Interviewer: The target is the delta' subunit of Salmonella DNA polymerase III, with this sequence: MKWYPWLRPAYEKLVESYQAGRGHHALLIQALPGMGDEALCYALSRYLLCQQPEGHKSCGHCRGCQLMQAGTHPDYYTLTPDKGKSSLGVDAVREVSEKLYEHSRLGGAKVVWIADAALLTDAAANALLKTLEEPPEQTWFFLASPEPARLLATLRSRCRLHHLAPPSESYAMSWLPREVTASQEALLTALRLNAGRPAPRWRCCSLNVGRSVRRCVRR

The starting design is a 69-residue minibinder: GMSEEEILKMVEFMDFNLGMILLQILKQKIKSRKFSKSEKEFYFEVFEKLAPKVGEKYVREAMEELERN

The two are predicted to dock like this:
Amino acid sequence: MKWYPWLRPAYEKLVESYQAGRGHHALLIQALPGMGDEALCYALSRYLLCQQPEGHKSCGHCRGCQLMQAGTHPDYYTLTPDKGKSSLGVDAVREVSEKLYEHSRLGGAKVVWIADAALLTDAAANALLKTLEEPPEQTWFFLASPEPARLLATLRSRCRLHHLAPPSESYAMSWLPREVTASQEALLTALRLNAGRPAPRWRCCSLNVGRSVRRCVRR
Amino acid sequence: GMSEEEILKMVEFMDFNLGMILLQILKQKIKSRKFSKSEKEFYFEVFEKLAPKVGEKYVREAMEELERN
């Protein structure tokens, strides 16, 4: 999973709250697609499931970190729709909830990741409310939604909202060109292996801009 | 700073995540000040190049904001 530099201030603040014993057990991350909510929550989960954290970071070498890197940590639960389904139903939530009330497999934290809370059915969201209000020991929830206001109010009221805002221009310019150069190098390596594709063509005239029609600009 | 040509080249190599970040930065700029005619023309071209990276629906919103600027 790719890490982006603008996530660091939010990450460090949240980890500091966990270290102080004041971290909320359920975070609701508000972010537009692509803004890095998944990467932030993965990094926080890595920290919480690490057996030997080093300052604000997971150590990267303990059993918990190795299992997270392999995608096989038994105390890391992801809730996404089953293949071919468009929603996240009550049965999946119930299954995870039962495991949350058991002792953790590695003796530490348990973490639940819900990448799109809007996909929870009303029954599934309601099934979470008891656990969100009275979570088992060392149990942490990360939920994401671009529009938390559309979620059930009872679900929102049991979570701490965290808005993942875009970085300022000046901050972004300190790293953005470097990140693009790294992507360009990866693309050139892929083209050397004959795997890349040319950039697509465009025209602006296919875009309908609200109160006015913009003329086409050809390249 | 980067020149306009360097910015346009940079956009060609952006992935979805970097493209969305740039789009949001530019939307903030559009809300914060008036752009000259030449600045508007440049940023319309940037949005045209961003559309394959982030999807037309996000770019359309930004272009509407720029038009109103």

Designer: Every structure and every effect on binding discussed here is computed rather than measured.

Interviewer: What happens with the binder replacements F16L and E64D?

Designer: The variant ranks about level with the starting design, which stays the reference, our best so far. In binder helix 2, Phe16 rests against target Pro33 and Gly34. The smaller leucine keeps only Gly34, while the binder shifts and its Met20 reaches target Leu32, perhaps compensating. Position 64, in helix 4, makes no lasting contact either way.

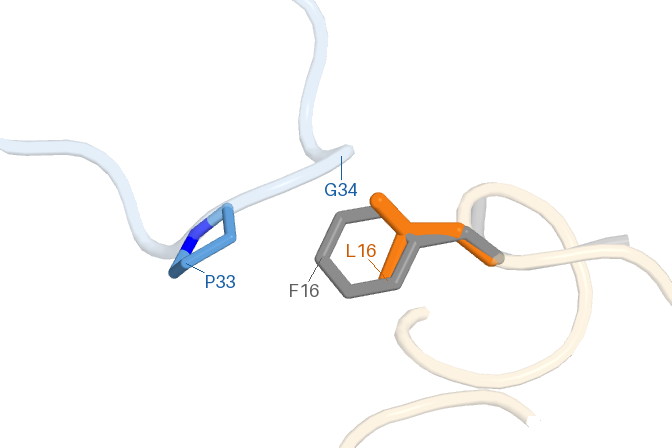
F16L near target Pro33 and Gly34, with the old binder laid onto the new pose, the old side chain gray, the new one orange and target residues blue. Here and below, any dashes link polar atoms that lie close in one sampled model; the text goes by what most predictions agree on, which may be fewer bonds.

Interviewer: How do N17M and K29I fare?

Designer: The modelled interaction gets weaker. Binder Asn17 hydrogen-bonds to target Tyr4 and the Gly34 backbone, whereas methionine only grazes them. Further along helix 2, isoleucine still touches target Glu169 but cannot form Lys29's salt bridge. Both replacements give up polar interactions, so either could be responsible.

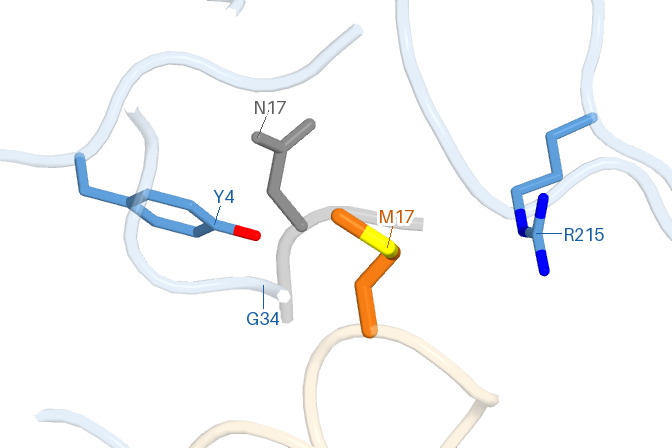
N17M with target Tyr4, Gly34 and Arg215.

Interviewer: What about I21Y with E56R?

Designer: That variant ranks lower. Binder Ile21 nestles among target Trp6, Met35 and Pro167, and after the replacements the binder has no reliable placement. Tyrosine may be too bulky or polar for that hydrophobic patch. Binder Glu56, in helix 4, has no regular target partner, but its charge reversal could also matter.

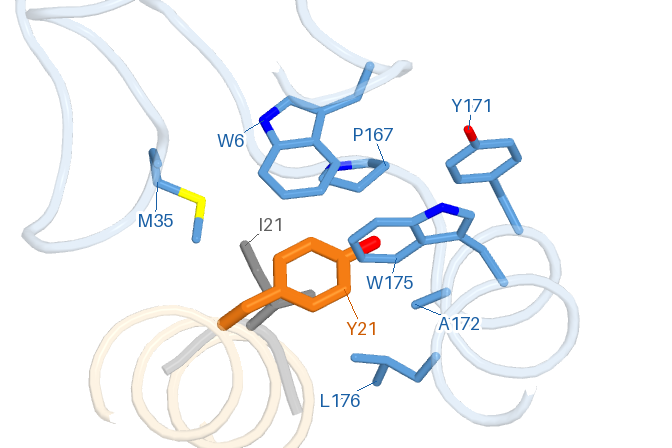
I21Y among target residues including Trp6, Met35, Pro167 and Trp175.

Interviewer: And L18R together with I25A?

Designer: The modelled interface improves, making this the reference. In helix 2, Leu18 touches target Tyr4, Leu176, Glu179 and Val180. Arginine keeps Leu176 and Glu179, adding a salt bridge to the latter and a hydrogen bond to target Ser183, despite lying near the target's positive Lys2. Ala25 touches target Glu169 as isoleucine does.

The binder also shifts: its Ile21 gains target Tyr4, Trp175 and Leu176, while its Asn17 loses the hydrogen bond to Tyr4. The benefit could come from the new polar contacts or the repacking, and neither replacement can take sole credit.

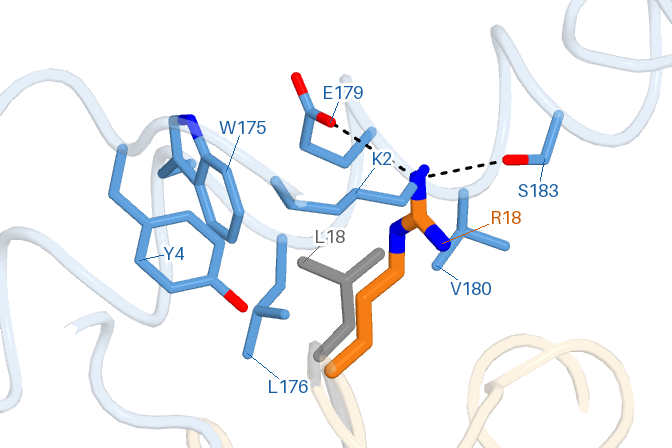
L18R with nearby target residues, including Lys2, Leu176, Glu179 and Ser183.

Interviewer: What does M2I do?

Designer: The prediction is essentially unchanged, and the reference stays. This binder loop position lies against target Pro177 with either side chain, suggesting that both supply adequate hydrophobic surface. As the pose shifts, binder Asn17 regains its hydrogen bond to target Tyr4, and binder Arg18 loses its bond to Ser183.

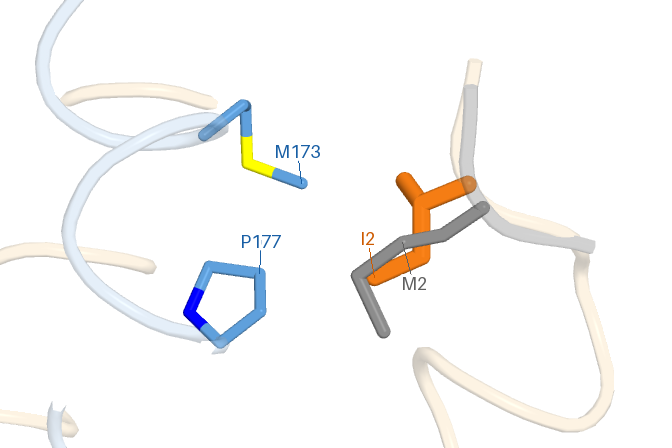
M2I beside target Met173 and Pro177, with the old binder laid onto the new pose.

Interviewer: How does Q28H compare?

Designer: It comes out far behind in the prediction. Gln28, in binder helix 2, lies against target Ser168 and Glu169 and hydrogen-bonds to the backbone of Pro167 and Glu169. Histidine holds no stable contact, and the binder moves. This single replacement shows that the position matters, probably because glutamine's flexible amide reaches backbone groups that the ring cannot.

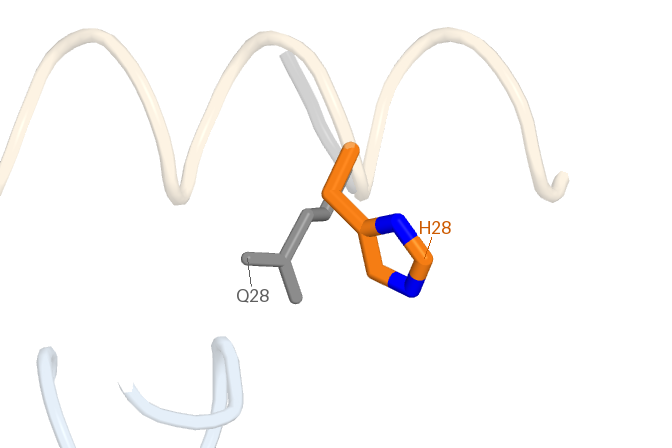
Q28H, with the old binder laid onto the new pose and no target residue close enough to draw.

Interviewer: What comes of N17R and Q28D?

Designer: The modelled interaction gets much weaker, with no dependable pose. In the reference, binder Asn17 only brushes target Lys2, Tyr4 and Gly34, while Gln28 bonds to the target backbone. Aspartate is shorter and could repel target Glu169, and arginine could repel target Lys2, but their effects cannot be separated.

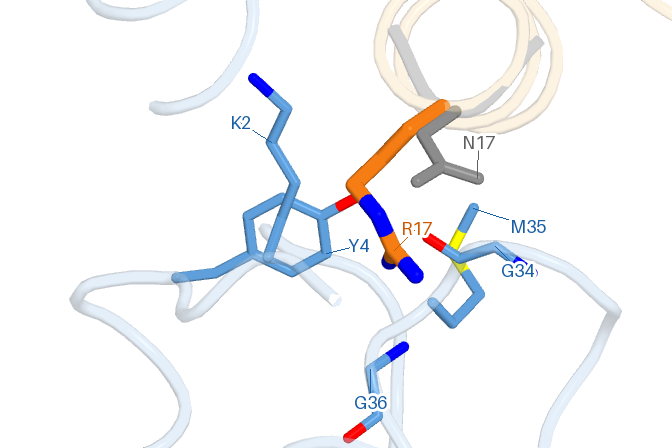
N17R laid onto the earlier design's pose, near target Lys2, Tyr4, Gly34, Met35 and Gly36.

Interviewer: And M14W with I21F?

Designer: The pair is computed to be strongly unfavorable, and the binder's placement becomes uncertain. Met14, in a binder loop, normally meets target Leu176 and Val180, while Ile21 fits against target Tyr4, Trp6, Trp175 and Leu176. Both replacements remain hydrophobic, so the likely problem is the bulk or shape of one or both rings.

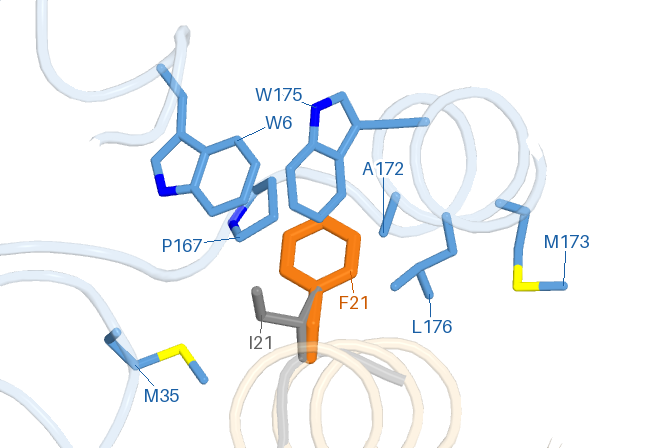
I21F laid onto the earlier design's pose, among target residues including Trp6, Met35, Trp175 and Leu176.

Interviewer: Where do M14Y and R18D land?

Designer: Far lower in the ranking, without a trustworthy pose. Aspartate puts a negative charge where binder Arg18 pairs with target Glu179, plausibly turning attraction into repulsion. Tyrosine may also fit poorly where the flexible Met14 meets target Leu176 and Val180.

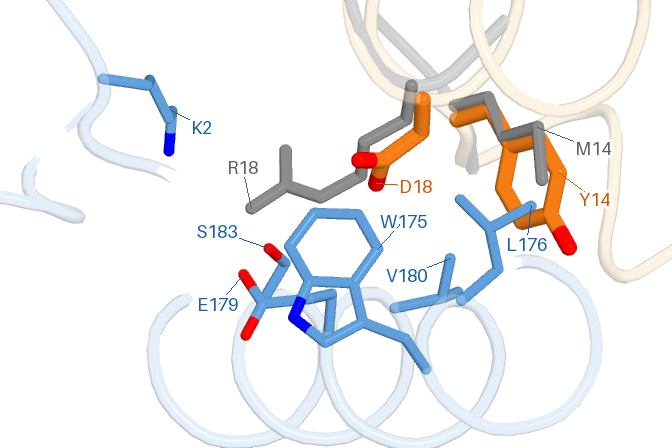
R18D and M14Y laid onto the earlier design's pose, with target residues including Leu176, Glu179, Val180 and Ser183.

Interviewer: What is the result of E4R and R18H?

Designer: The modelled interaction gets stronger, and both enter the reference. His18 gives up arginine's salt bridge and hydrogen bond, but sits against target Leu176, Glu179 and Val180. Being mostly neutral, it may ease repulsion from target Lys2. Binder Asn17 also recovers its hydrogen bond to target Tyr4. Position 4, in helix 1, has no persistent contact before or after, though its charge reversal may contribute.

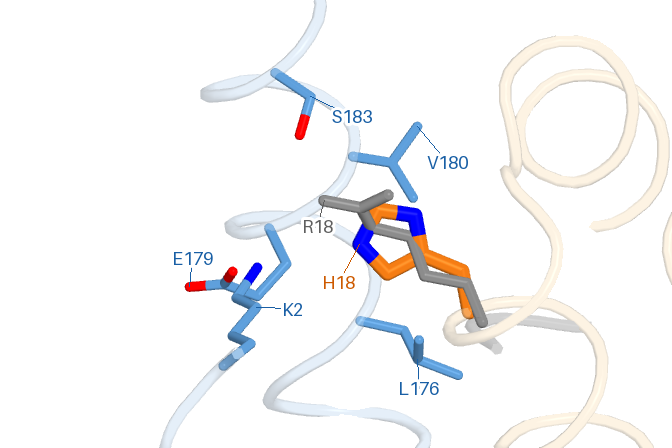
R18H with target Lys2, Leu176, Glu179, Val180 and Ser183.

Interviewer: How about Q24N and K27R?

Designer: The ranking hardly moves, so neither is kept from this variant. In helix 2, Asn24 retains glutamine's contacts with target Leu32 and Pro166 and adds Met35. Arg27 skims Leu32, where lysine has no steady partner. Elsewhere, binder Gln28 trades a backbone hydrogen bond at target Glu169 for one at Pro166, and binder Asn17 loses its bond to Tyr4. Gains and losses may cancel.

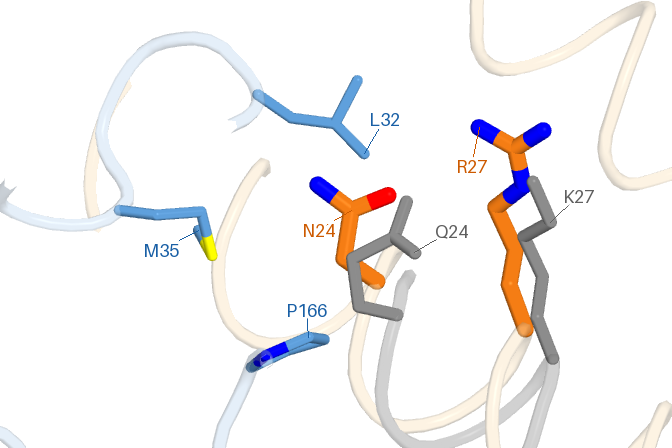
Q24N and K27R with target Leu32, Met35 and Pro166.

Interviewer: What follows from H18Y and Q28N?

Designer: The modelled interface deteriorates sharply. Compared with histidine, Tyr18 loses target Val180 but adds Tyr4, Trp6, Trp175 and a hydrogen bond to Glu179. Meanwhile, the shorter Asn28 loses glutamine's backbone bonds and scarcely reaches target Pro166, and binder Ile21 loses target Tyr4 and Leu176. Those losses may outweigh tyrosine's gains: more contacts at one residue need not improve the whole.

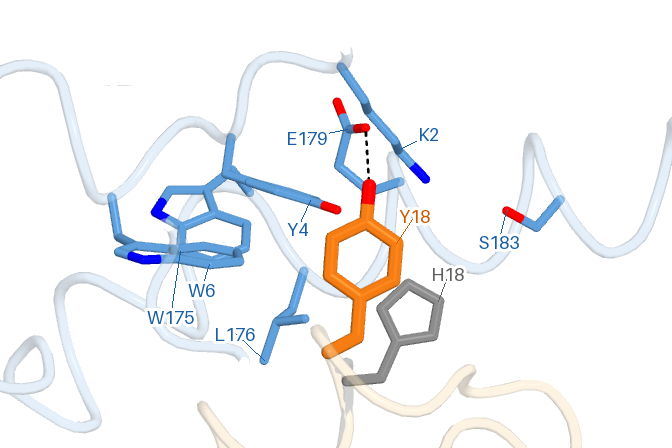
H18Y among target residues including Tyr4, Trp6, Trp175 and Glu179.

Interviewer: And F16Y with H18V?

Designer: This variant ranks much lower, and no convincing pose emerges. Short, branched valine may fail to span target Leu176, Glu179 and Val180 as His18 does. Tyrosine adds a hydroxyl to the binder ring that meets target Pro33, which could also be costly.

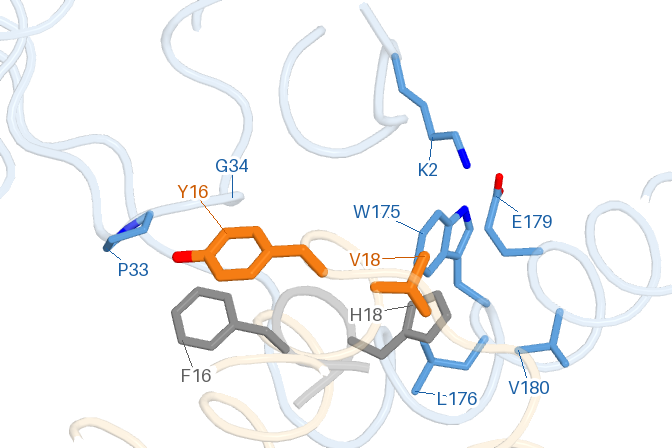
H18V and F16Y with target residues including Pro33, Gly34, Leu176, Glu179 and Val180.

Interviewer: What do K27R and F44R give?

Designer: They come out ahead in the prediction, and the variant becomes the reference. Arg27 adds only a glancing touch on target Leu32, and position 44, in helix 3, has no settled contact with either side chain. Elsewhere, binder His18 gains target Trp175 and binder Ile21 gains target Pro167, but other contacts disappear. K27R also appears in the level result with Q24N, which hints at a role for F44R, though the contacts don't explain the gain.

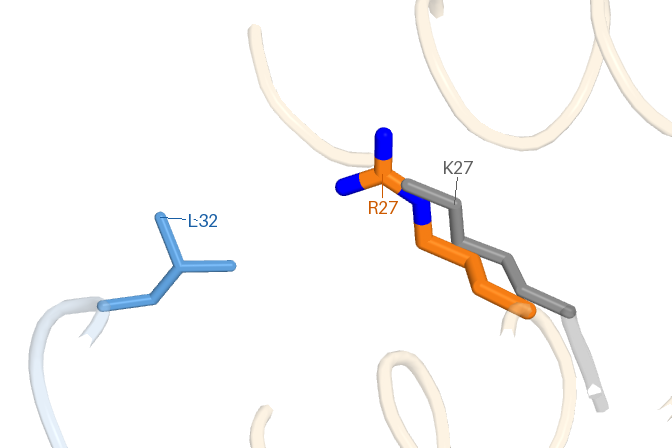
K27R beside target Leu32.

Interviewer: How does I21V turn out?

Designer: It is computed to be unfavorable. Binder Ile21 touches target Tyr4, Trp6, Met35, Pro167 and Trp175. Valine, one carbon smaller, gains Leu176 but loses Tyr4 and Pro167. Taken with the aromatic variants, this suggests a pocket that selects for size and shape as well as hydrophobicity.

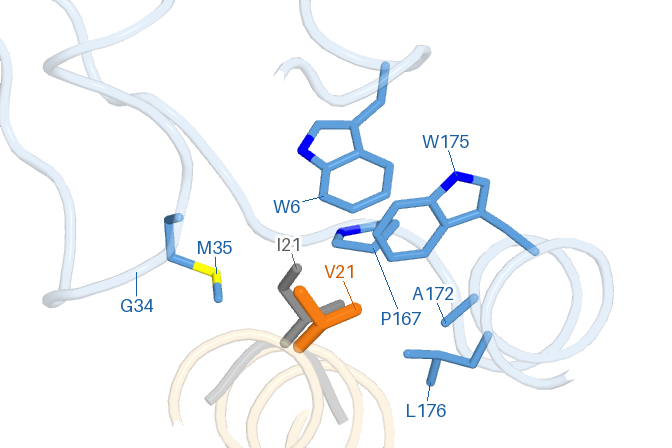
I21V among target residues including Trp6, Met35, Pro167, Trp175 and Leu176.

Interviewer: What happens with M20R and Q28L?

Designer: The variant falls far behind in the prediction and lacks a well-defined pose. In the reference, binder Met20 touches target Pro33, and Gln28 touches target Pro166. Arginine brings charge to a largely nonpolar spot, and leucine removes the amide. Gln28 shows no backbone hydrogen bond in this reference, however, so broken bonds cannot simply be blamed.

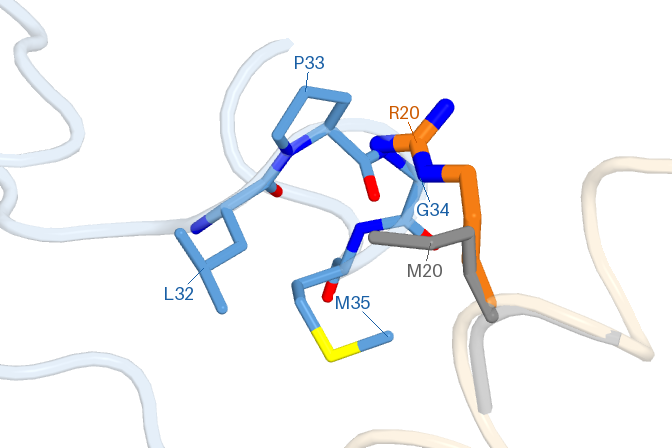
M20R laid onto the earlier design's pose, beside target Leu32, Pro33, Gly34 and Met35.

Interviewer: And M20Q?

Designer: The modelled interface improves, and the replacement is kept. Where Met20, in helix 2, simply rests on target Pro33, glutamine hydrogen-bonds to that residue's backbone and lies against target Met35. A neutral amide of similar length seems to suit this loop. Binder Leu22 also regains target Met173, while His18 loses target Trp175.

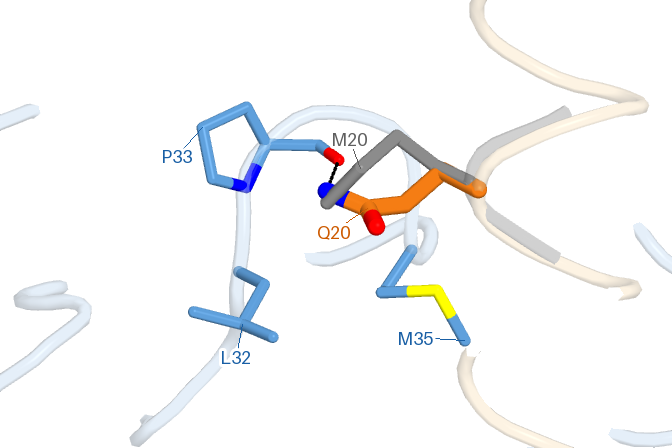
M20Q with target Leu32, Pro33 and Met35.

Interviewer: Which design is best overall?

Designer: That M20Q variant, which ranks far higher than the start. It carries E4R, L18H by way of arginine, M20Q, I25A, K27R and F44R, and its interface is predicted with confidence.

Its sequence is: GMSREEILKMVEFMDFNHGQILLQALRQKIKSRKFSKSEKEFYREVFEKLAPKVGEKYVREAMEELERN

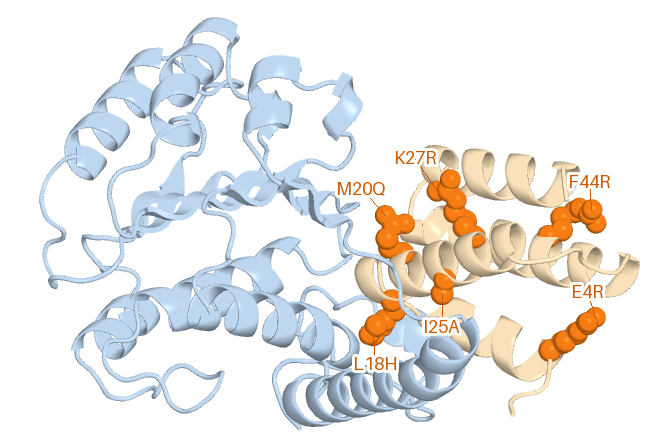
The whole final complex, with the target pale blue, the binder pale orange and side chains that differ from the start as orange spheres.

Interviewer: What does this target want from a binder?

Designer: The predictions favor a closely fitted hydrophobic center along binder helix 2, flanked by neutral amides that reach the target backbone. Ile21 supplies the center, against target Tyr4, Trp6, Met35, Pro167 and Trp175. Binder Gln20 and Gln28 bond to the backbone of target Pro33 and Pro167, respectively. Single replacements support all three choices.

At binder position 18, histidine is favored against target Leu176, Glu179 and Val180, with arginine also workable, though that evidence comes from paired replacements. Binder Met10 and Met14 extend the hydrophobic cover over the same target helix, and Lys29 forms a salt bridge with target Glu169. Binder positions 2, 16 and 24 appear to tolerate some conservative changes.

The predictions argue most directly against valine at binder position 21 and histidine at 28. With less certainty about which partner is responsible, they also disfavor aromatic rings at 14 or 21, aspartate, valine or tyrosine at 18, methionine or arginine at 17, arginine at 20, isoleucine at 29, and trading Gln28 for a shorter or nonpolar side chain.